A helical minibinder against a DUF35 domain-containing protein

A methionine offers its flexible, oily side chain among the charged residues on the strands of a DUF35 domain-containing protein from Pistricoccus aurantiacus. This patch and the loops beside it form the site for a 63-residue helical minibinder. All structures and changes in binding described here come from computation, not experiment.

The target, possibly one domain of the protein: MNRHKHVEWDDPGNNSVLKFYERDPQDYVEPHPGSIITAIYEGFTVRVRVEAFVDGDTSIGEVVALINPRSGERKKTHSKLEVGDMVRVPDAMRSMDRRDPDVENKH

The starting binder: SVEELLKKLKELRKEFEKTAKPDSKRYLPIFDDLIDYAEKEGNEKDAREALKQMYEILKKINA

Folding the sequences together gives this model.
């Protein structure tokens, strides 16, 4: 039986969740079941609804959106990923969502 | 105890595998990850957390 679909996430770079909170670590909240998290896969924004959080650093969840960042258009499939796939997302691969209140507020 | 919690996790996973509908079996890898997590940590707090997460998934599937 195959485990979750293996995904090679894009490096979040300057949009890394961990990098964003490195100066204010007290504001960081780990994902939990029900959280919506974001990662990047082959240039697309991927939204994942967390079903489980394990090893202190890894979310397991269902892909709920695949979004072309240039157009905002949602697709059901991008490369190897499909909406509905179960995936693992390490915290190090999480990207900030532009609608995240911390990003929008600046202060 | 940790041993009782781990036994419960494994029993729930086994029962789910026998009774789950085909389209729900995609959750089996998540249950295996929860069991691995609980075994790796080896303490009651994390084992109870893993069990809680497994029950929440089962509740959602059966809703």
């Amino acid at each position: 039986m195959n485990r979750h679909k293996h995904v090679e996430w894009d490096d979040p770079g300057n949009n890394s969740v961990l990098k964003f909170y490195e100066r204010d670590p007290q504001d960081y909240v780990e994902p939990h079941p029900g959280s919506i998290i974001t990662a990047i896969y082959e240039g697309f924004t991927v939204r994942v609804r967390v079903e489980a959080f394990v090893d202190g650093d890894t979310s397991i969840g269902e892909v709920v959106a695949l979004i072309n960042p240039r157009s905002g258009e949602r697709k059901k499939t991008h490369s190897k990923l499909e909406v509905g796939d179960m995936v693992r997302v390490p915290d190090a691969m999480r990207s900030m969502d532009r609608r995240d209140p911390d990003v929008e507020n600046k202060h | 105890s940790v041993e009782e919690l781990l036994k419960k996790l494994k029993e729930l996973r086994k029962e789910f595998e026998k009774t789950a509908k085909p389209d729900s079996k995609r959750y089996l890898p998540i249950f295996d990850d929860l069991i691995d997590y609980a075994e790796k940590e080896g303490n009651e707090k994390d084992a109870r957390e893993a069990l809680k997460q497994m029950y929440e998934i089962l509740k959602k599937i059966n809703a």

The methionine is the target's M86, which the binder's second helix covers along with I60, while the third helix reaches E51 and F53. Each variant is made from the working design, the best so far, and compared with it.

The first variant is P29I/D33L. The binder's P29 rests against the target's R3 and H4, while its D33 forms salt bridges with R3 and R88, hydrogen-bonds to H4 and touches I60. Under these mutations, the predicted interface becomes stronger, and both are carried forward. I29 extends to the target's N2 and M86, and L33 keeps H4 and I60 without the polar bonds. Nonpolar coverage may be worth more here than salt bridges, though neither mutation can be credited alone.

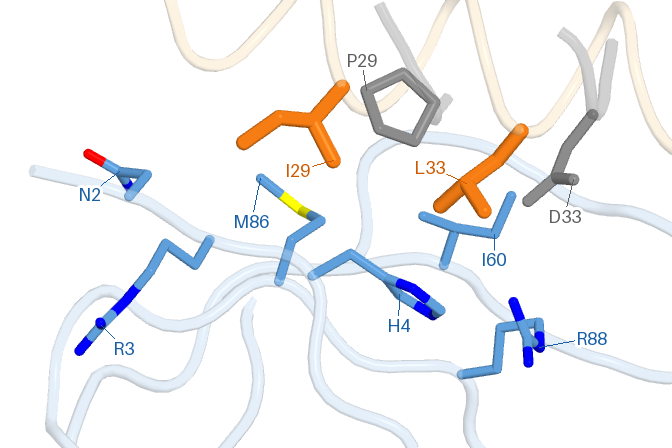
P29I and D33L near the target's R3, H4, I60, M86 and R88, with old side chains gray, new ones orange and target residues blue. The close-ups each come from a single predicted structure, whose polar contacts are dashed; the text goes by what most predictions agree on, which may be fewer bonds.

In L33F/Y37D, the binder gives up the leucine on the target's H4 and I60 and a tyrosine that lies against V54 and D55, hydrogen-bonding to the latter's backbone. Incorporating the pair is predicted to reduce affinity, so it is dropped. F33 adds contact with the target's R88, but D37 loses the hydrogen bond and brings a negative charge close to D55, a plausible source of repulsion.

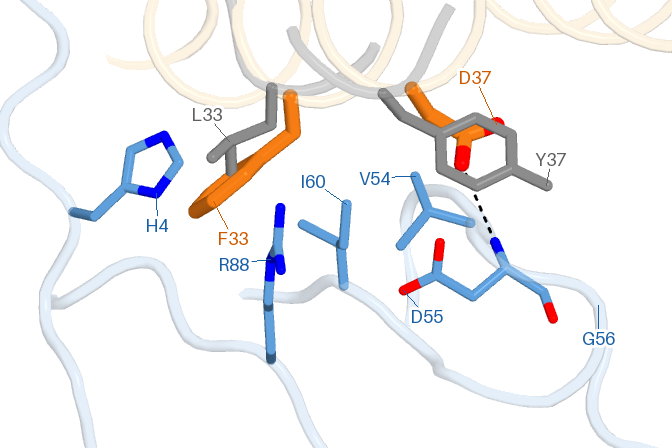
L33F and Y37D with the target's H4, V54, D55, I60 and R88.

Y37W/I61L/A63Q changes the same tyrosine, along with two binder residues that make no steady target contact. For this set, predicted binding improves, and all three join the working design. W37 stays against the target's V54 and D55 without the hydrogen bond. Its broader ring may cover them better, although the other mutations could act through the binder's own fold.

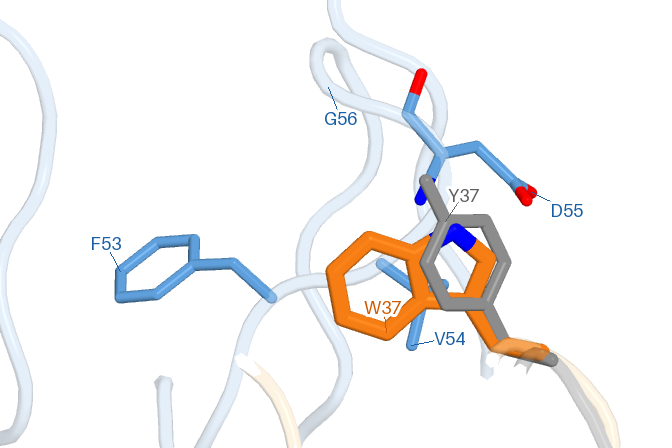
Y37W beside the target's V54 and D55.

I30V shortens a binder residue touching the target's E51 and M86. The computed verdict on binding is an improvement, and the valine stays. V30 touches the target's I60 and M86, and the binder's L34 now reaches the target's A52. The smaller side chain may let the helix settle more snugly.

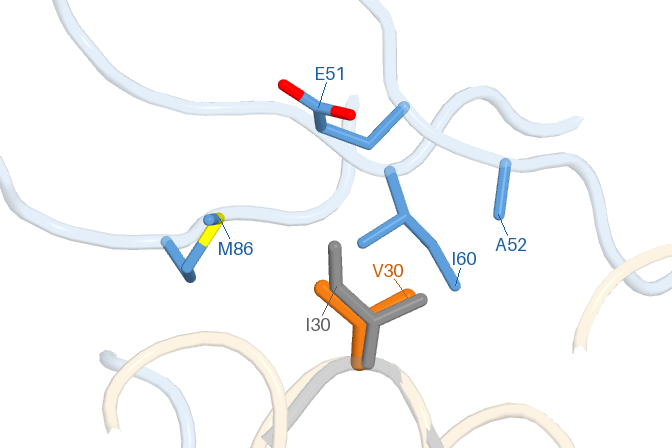
I30V among the target's E51, A52, I60 and M86.

R26M replaces a binder arginine that forms a salt bridge with the target's E62, leans on M86 and sits near the like-charged R49. Should it be made, recognition is predicted to deteriorate sharply, so R26 remains. M26 touches the target's N2 and E62 but cannot pair with the acid. The salt bridge appears to outweigh any repulsion from R49.

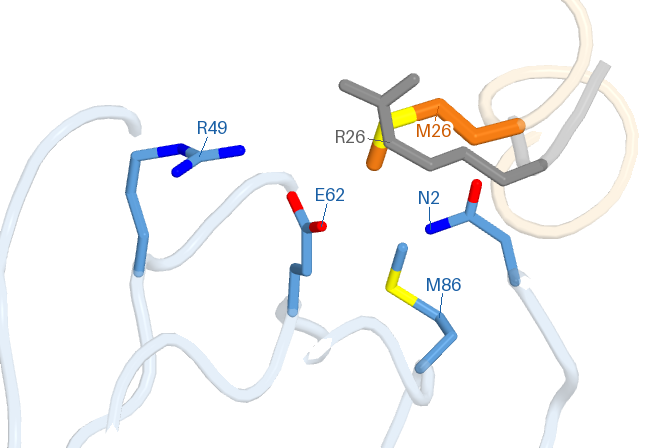
R26M with the target's N2, R49, E62 and M86.

L34W/K40N/E41Y alters the binder's leucine on the target's A52, a lysine that grazes the target's D55 and a glutamate near that same acid. Under these mutations, the predicted interface becomes far weaker, and they are discarded. The variant cannot be placed reliably on the target. Tryptophan may be too bulky beside A52, but the three effects are not separated.

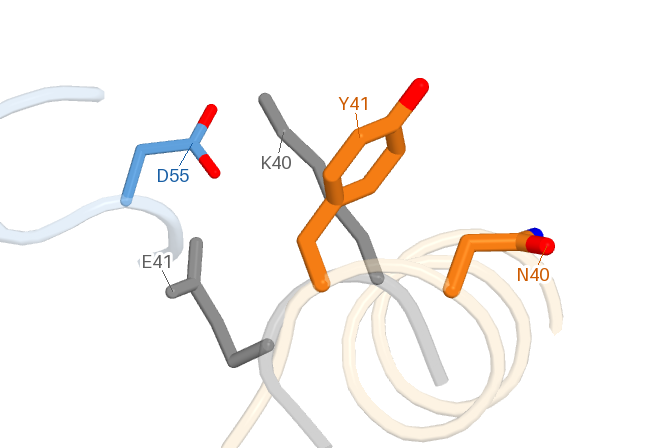
K40N and E41Y near the target's D55, with the variant laid onto the earlier design's pose.

Y27S/L34D replaces that leucine and the binder's Y27, which lies against the target's E51 and hydrogen-bonds to it. Incorporating both is expected to reduce affinity greatly, and neither is kept. The binding geometry becomes uncertain. Serine is probably too short to stand in for tyrosine, and aspartate would put a charge into a nonpolar contact.

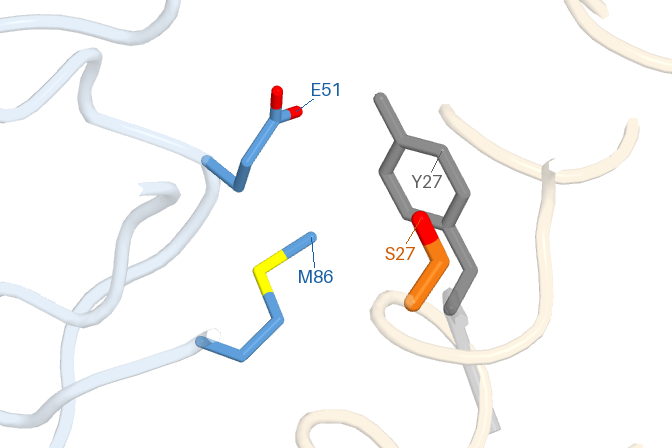
Y27S with the target's E51 and M86, overlaid on the earlier design's pose.

Y27P/L33Q/L34Q changes the binder residues that meet the target's E51, its H4 and I60, and its A52, respectively. Here predicted binding worsens greatly, and the working design stands. No dependable complex emerges. Proline may disturb the helix, while the glutamines make a greasy face polar.

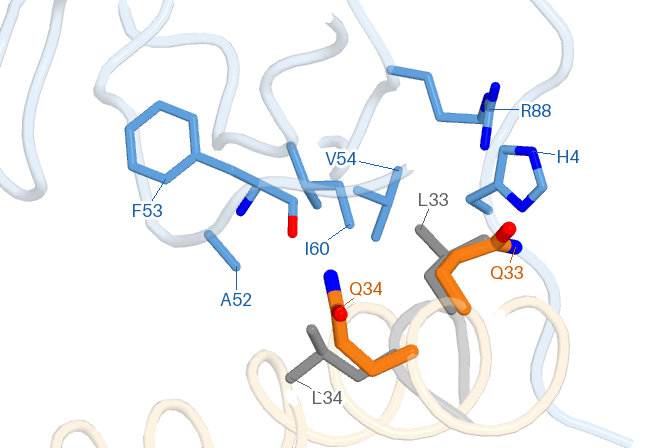
L33Q and L34Q near the target's H4, A52 and I60, overlaid on the earlier design's pose.

L34F changes only the binder's leucine against the target's A52. The computed verdict is much worse binding, and the leucine is retained. With no trustworthy placement, there are no new contacts to read. Since phenylalanine is also hydrophobic, the likely problem is size or shape, at the interface or within the binder.

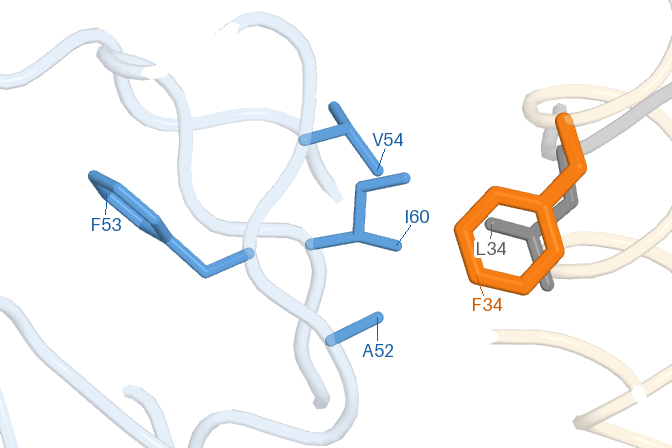
L34F beside the target's A52, F53, V54 and I60.

L34F/K60E pairs that substitution at the A52 contact with a charge reversal of the binder's K60, which forms a salt bridge with the target's E51. Should both be made, predicted recognition deteriorates severely, and they are set aside. The placement is again uncertain. E60 might repel E51, but L34F alone suffices for such a loss.

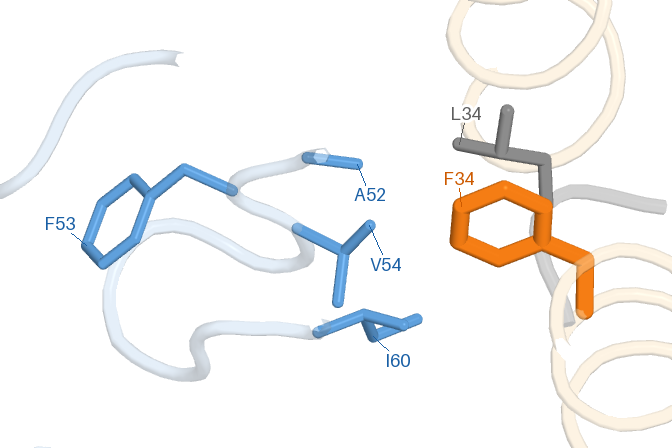
L34F from L34F/K60E, with the target's A52, F53, V54 and I60.

R26H returns to the binder arginine that meets the target's E62 and M86. Under this mutation, the modelled interface becomes far weaker, so it is not adopted. No reliable arrangement is found. Histidine is shorter and mostly uncharged, and presumably cannot sustain the salt bridge.

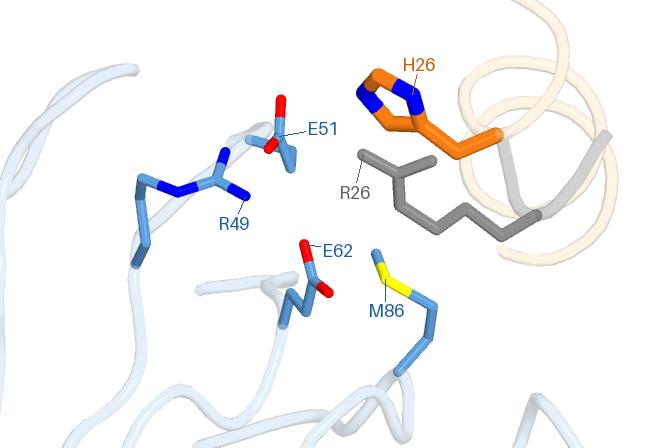
R26H with the target's R49, E62 and M86.

R13N/R26Q replaces that same partner of the target's E62, plus a first-helix arginine with no steady target contact. Incorporating the pair is predicted to reduce affinity steeply, and it is left behind. Q26 only brushes the target's E62 and M86, while N13 stays clear of the target. Loss of the charge pair is the likelier cause, although R13N is not tested alone.

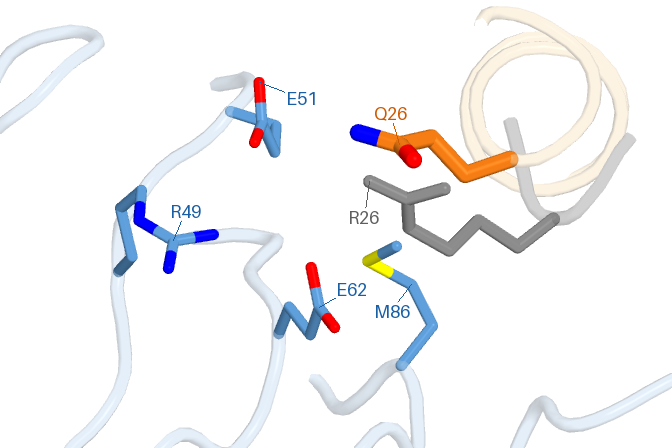
R26Q with the target's R49, E62 and M86.

R26A/I57L/K60L removes the binder's salt bridges to the target's E62 and E51 and alters an isoleucine that skims E51 and A52. With these together, predicted binding worsens greatly, and none is kept. The model settles on no clear complex, plausibly because both acids lose their positive partners.

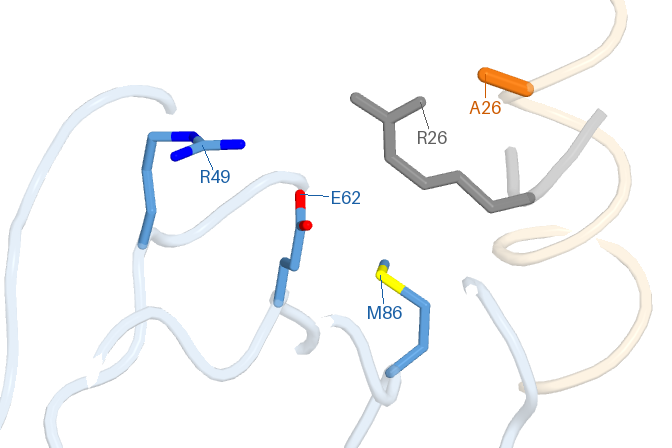
R26A with the target's R49, E62 and M86.

D32I/L33E/Q53E changes a binder aspartate with no steady target contact, the leucine on the target's H4 and I60, and a glutamine that touches A52 and F53 and hydrogen-bonds to the F53 backbone. The predicted verdict is far poorer binding, and the variant is dropped. Its position on the target is unresolved. E33 would set a charge against the target's I60, and E53 lacks glutamine's hydrogen-bond donor, so either could contribute.

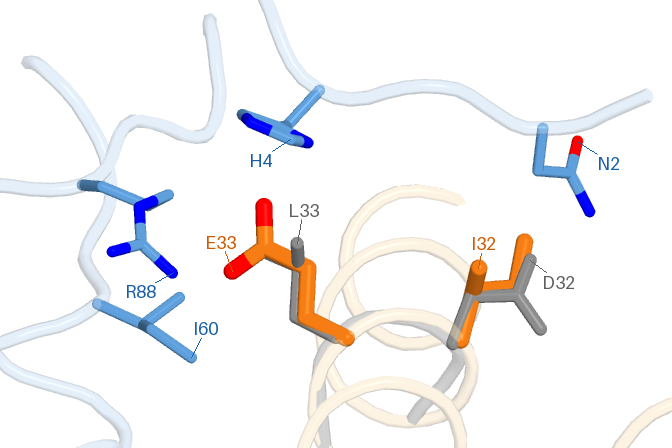
D32I and L33E near the target's H4, I60 and R88, overlaid on the earlier design's pose.

I57L now appears alone, at the binder position that skims the target's E51 and A52. Should it be made, recognition is expected to continue about unaltered, and the working design keeps isoleucine. L57 makes only glancing contact with E51. This suggests that the loss with R26A/I57L/K60L came from its other mutations.

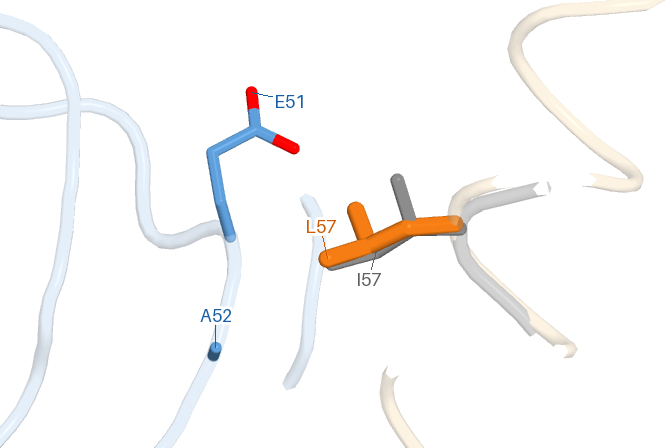
I57L beside the target's E51 and A52.

V30F/L33T/W37L changes the binder residues covering the target's I60 and M86, H4 and I60, and V54 and D55, respectively. Under this combination, the predicted interface becomes much weaker, and it is rejected. No credible placement results. Phenylalanine may crowd a spot where valine outdoes isoleucine, while the other two substitutions shrink the nonpolar surface.

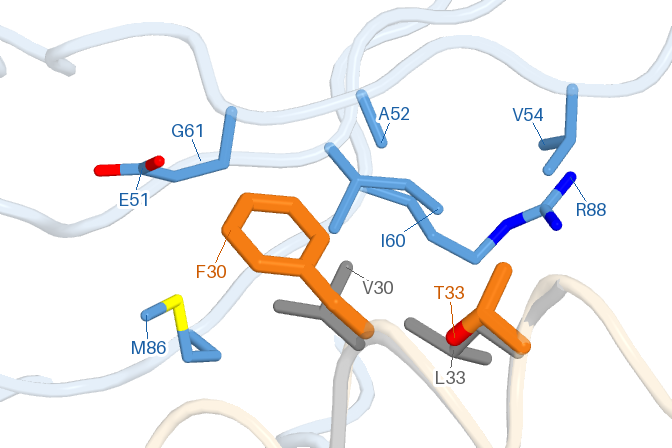
V30F and L33T near the target's I60, M86 and R88, overlaid on the earlier design's pose.

R26Y/D32G replaces the binder arginine on the target's E62 and M86 and the aspartate that lacks steady contact. Incorporating them is predicted to reduce affinity heavily, so neither survives. The complex is poorly defined. Tyrosine, like every other replacement for R26, lacks a dependable positive charge, and glycine may also loosen the helix.

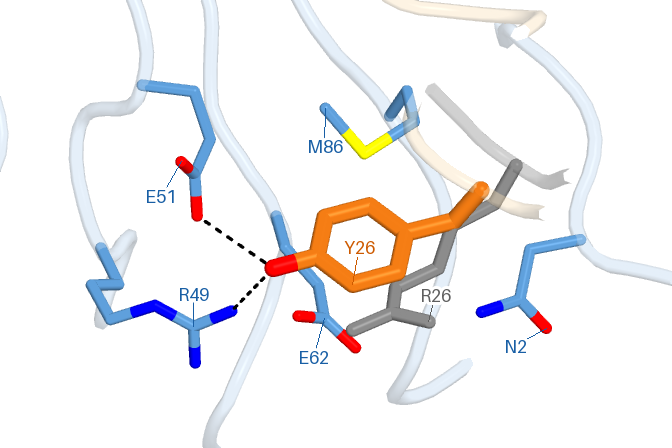
R26Y with the target's R49, E62 and M86.

K60R exchanges the binder lysine paired with the target's E51 for another positive residue. In this case predicted binding improves, and the mutation enters the working design. R60 keeps the salt bridge, adds a hydrogen bond to the E51 backbone and touches the target's P33, although the binder's L34 loses contact with A52. Arginine's longer reach and extra donors probably explain the gain.

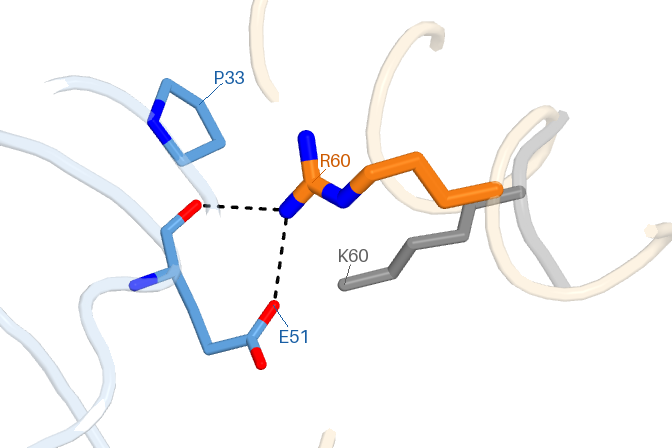
K60R with the target's P33 and E51.

E11Q/K40R changes a binder glutamate with no steady target contact and a lysine that now forms a salt bridge with the target's D55. The computed verdict is roughly steady binding, and the pair is not carried forward. Q11 remains away from the target. R40 keeps the bridge but approaches the target's positive R88, which may offset any benefit.

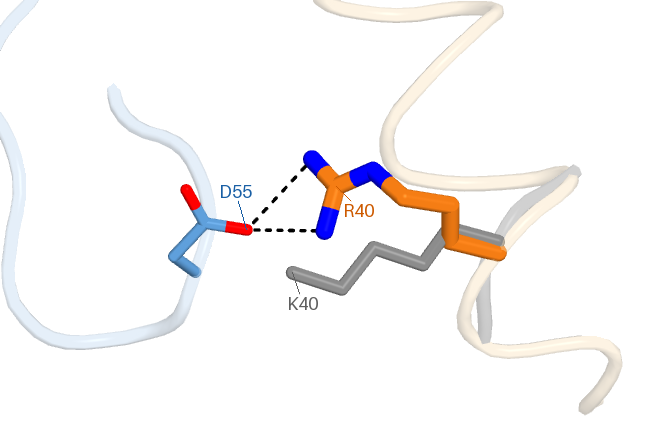
K40R beside the target's D55.

The best design overall carries P29I/I30V/D33L/Y37W/K60R/I61L/A63Q. It is predicted to bind far better than the starting design, with a confidently modelled interface.

Its sequence: SVEELLKKLKELRKEFEKTAKPDSKRYLIVFDLLIDWAEKEGNEKDAREALKQMYEILKRLNQ

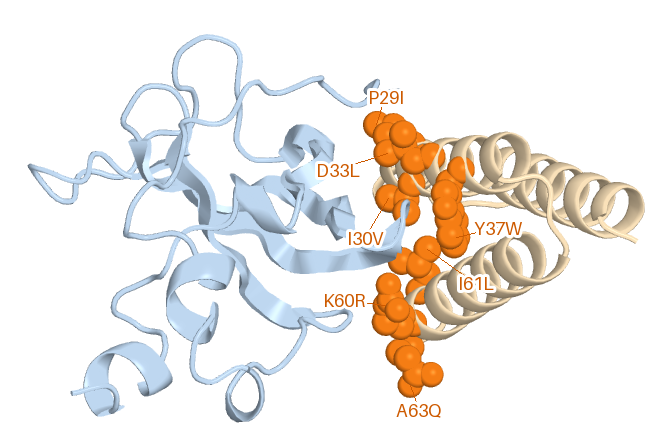
The final complex, with the target pale blue, the binder pale orange and side chains that differ from the start as orange spheres.

The predictions favor a closely fitted nonpolar face flanked by positive charges. Over the target's M86, I60 and H4, they favor aliphatic side chains: isoleucine at binder position 29, a small valine at 30 and leucine at 33. Binder position 34 does best as leucine, and position 37 as a broad aromatic against the target's V54 and D55. Around this face, they favor arginine at binder position 26 for the target's E62 and at 60 for its E51. The binder's Y27 and Q53 supply hydrogen bonds to the target's E51 and F53, although neither is tested alone, and lysine or arginine at binder position 40 can pair with the target's D55.

The clearest things to avoid, by these predictions, are loss of the binder's R26 and a bulky ring at position 34. Variants with polar residues at binder positions 33 or 34, phenylalanine at 30 or an acid at 37 also fare poorly, though always in company with other mutations.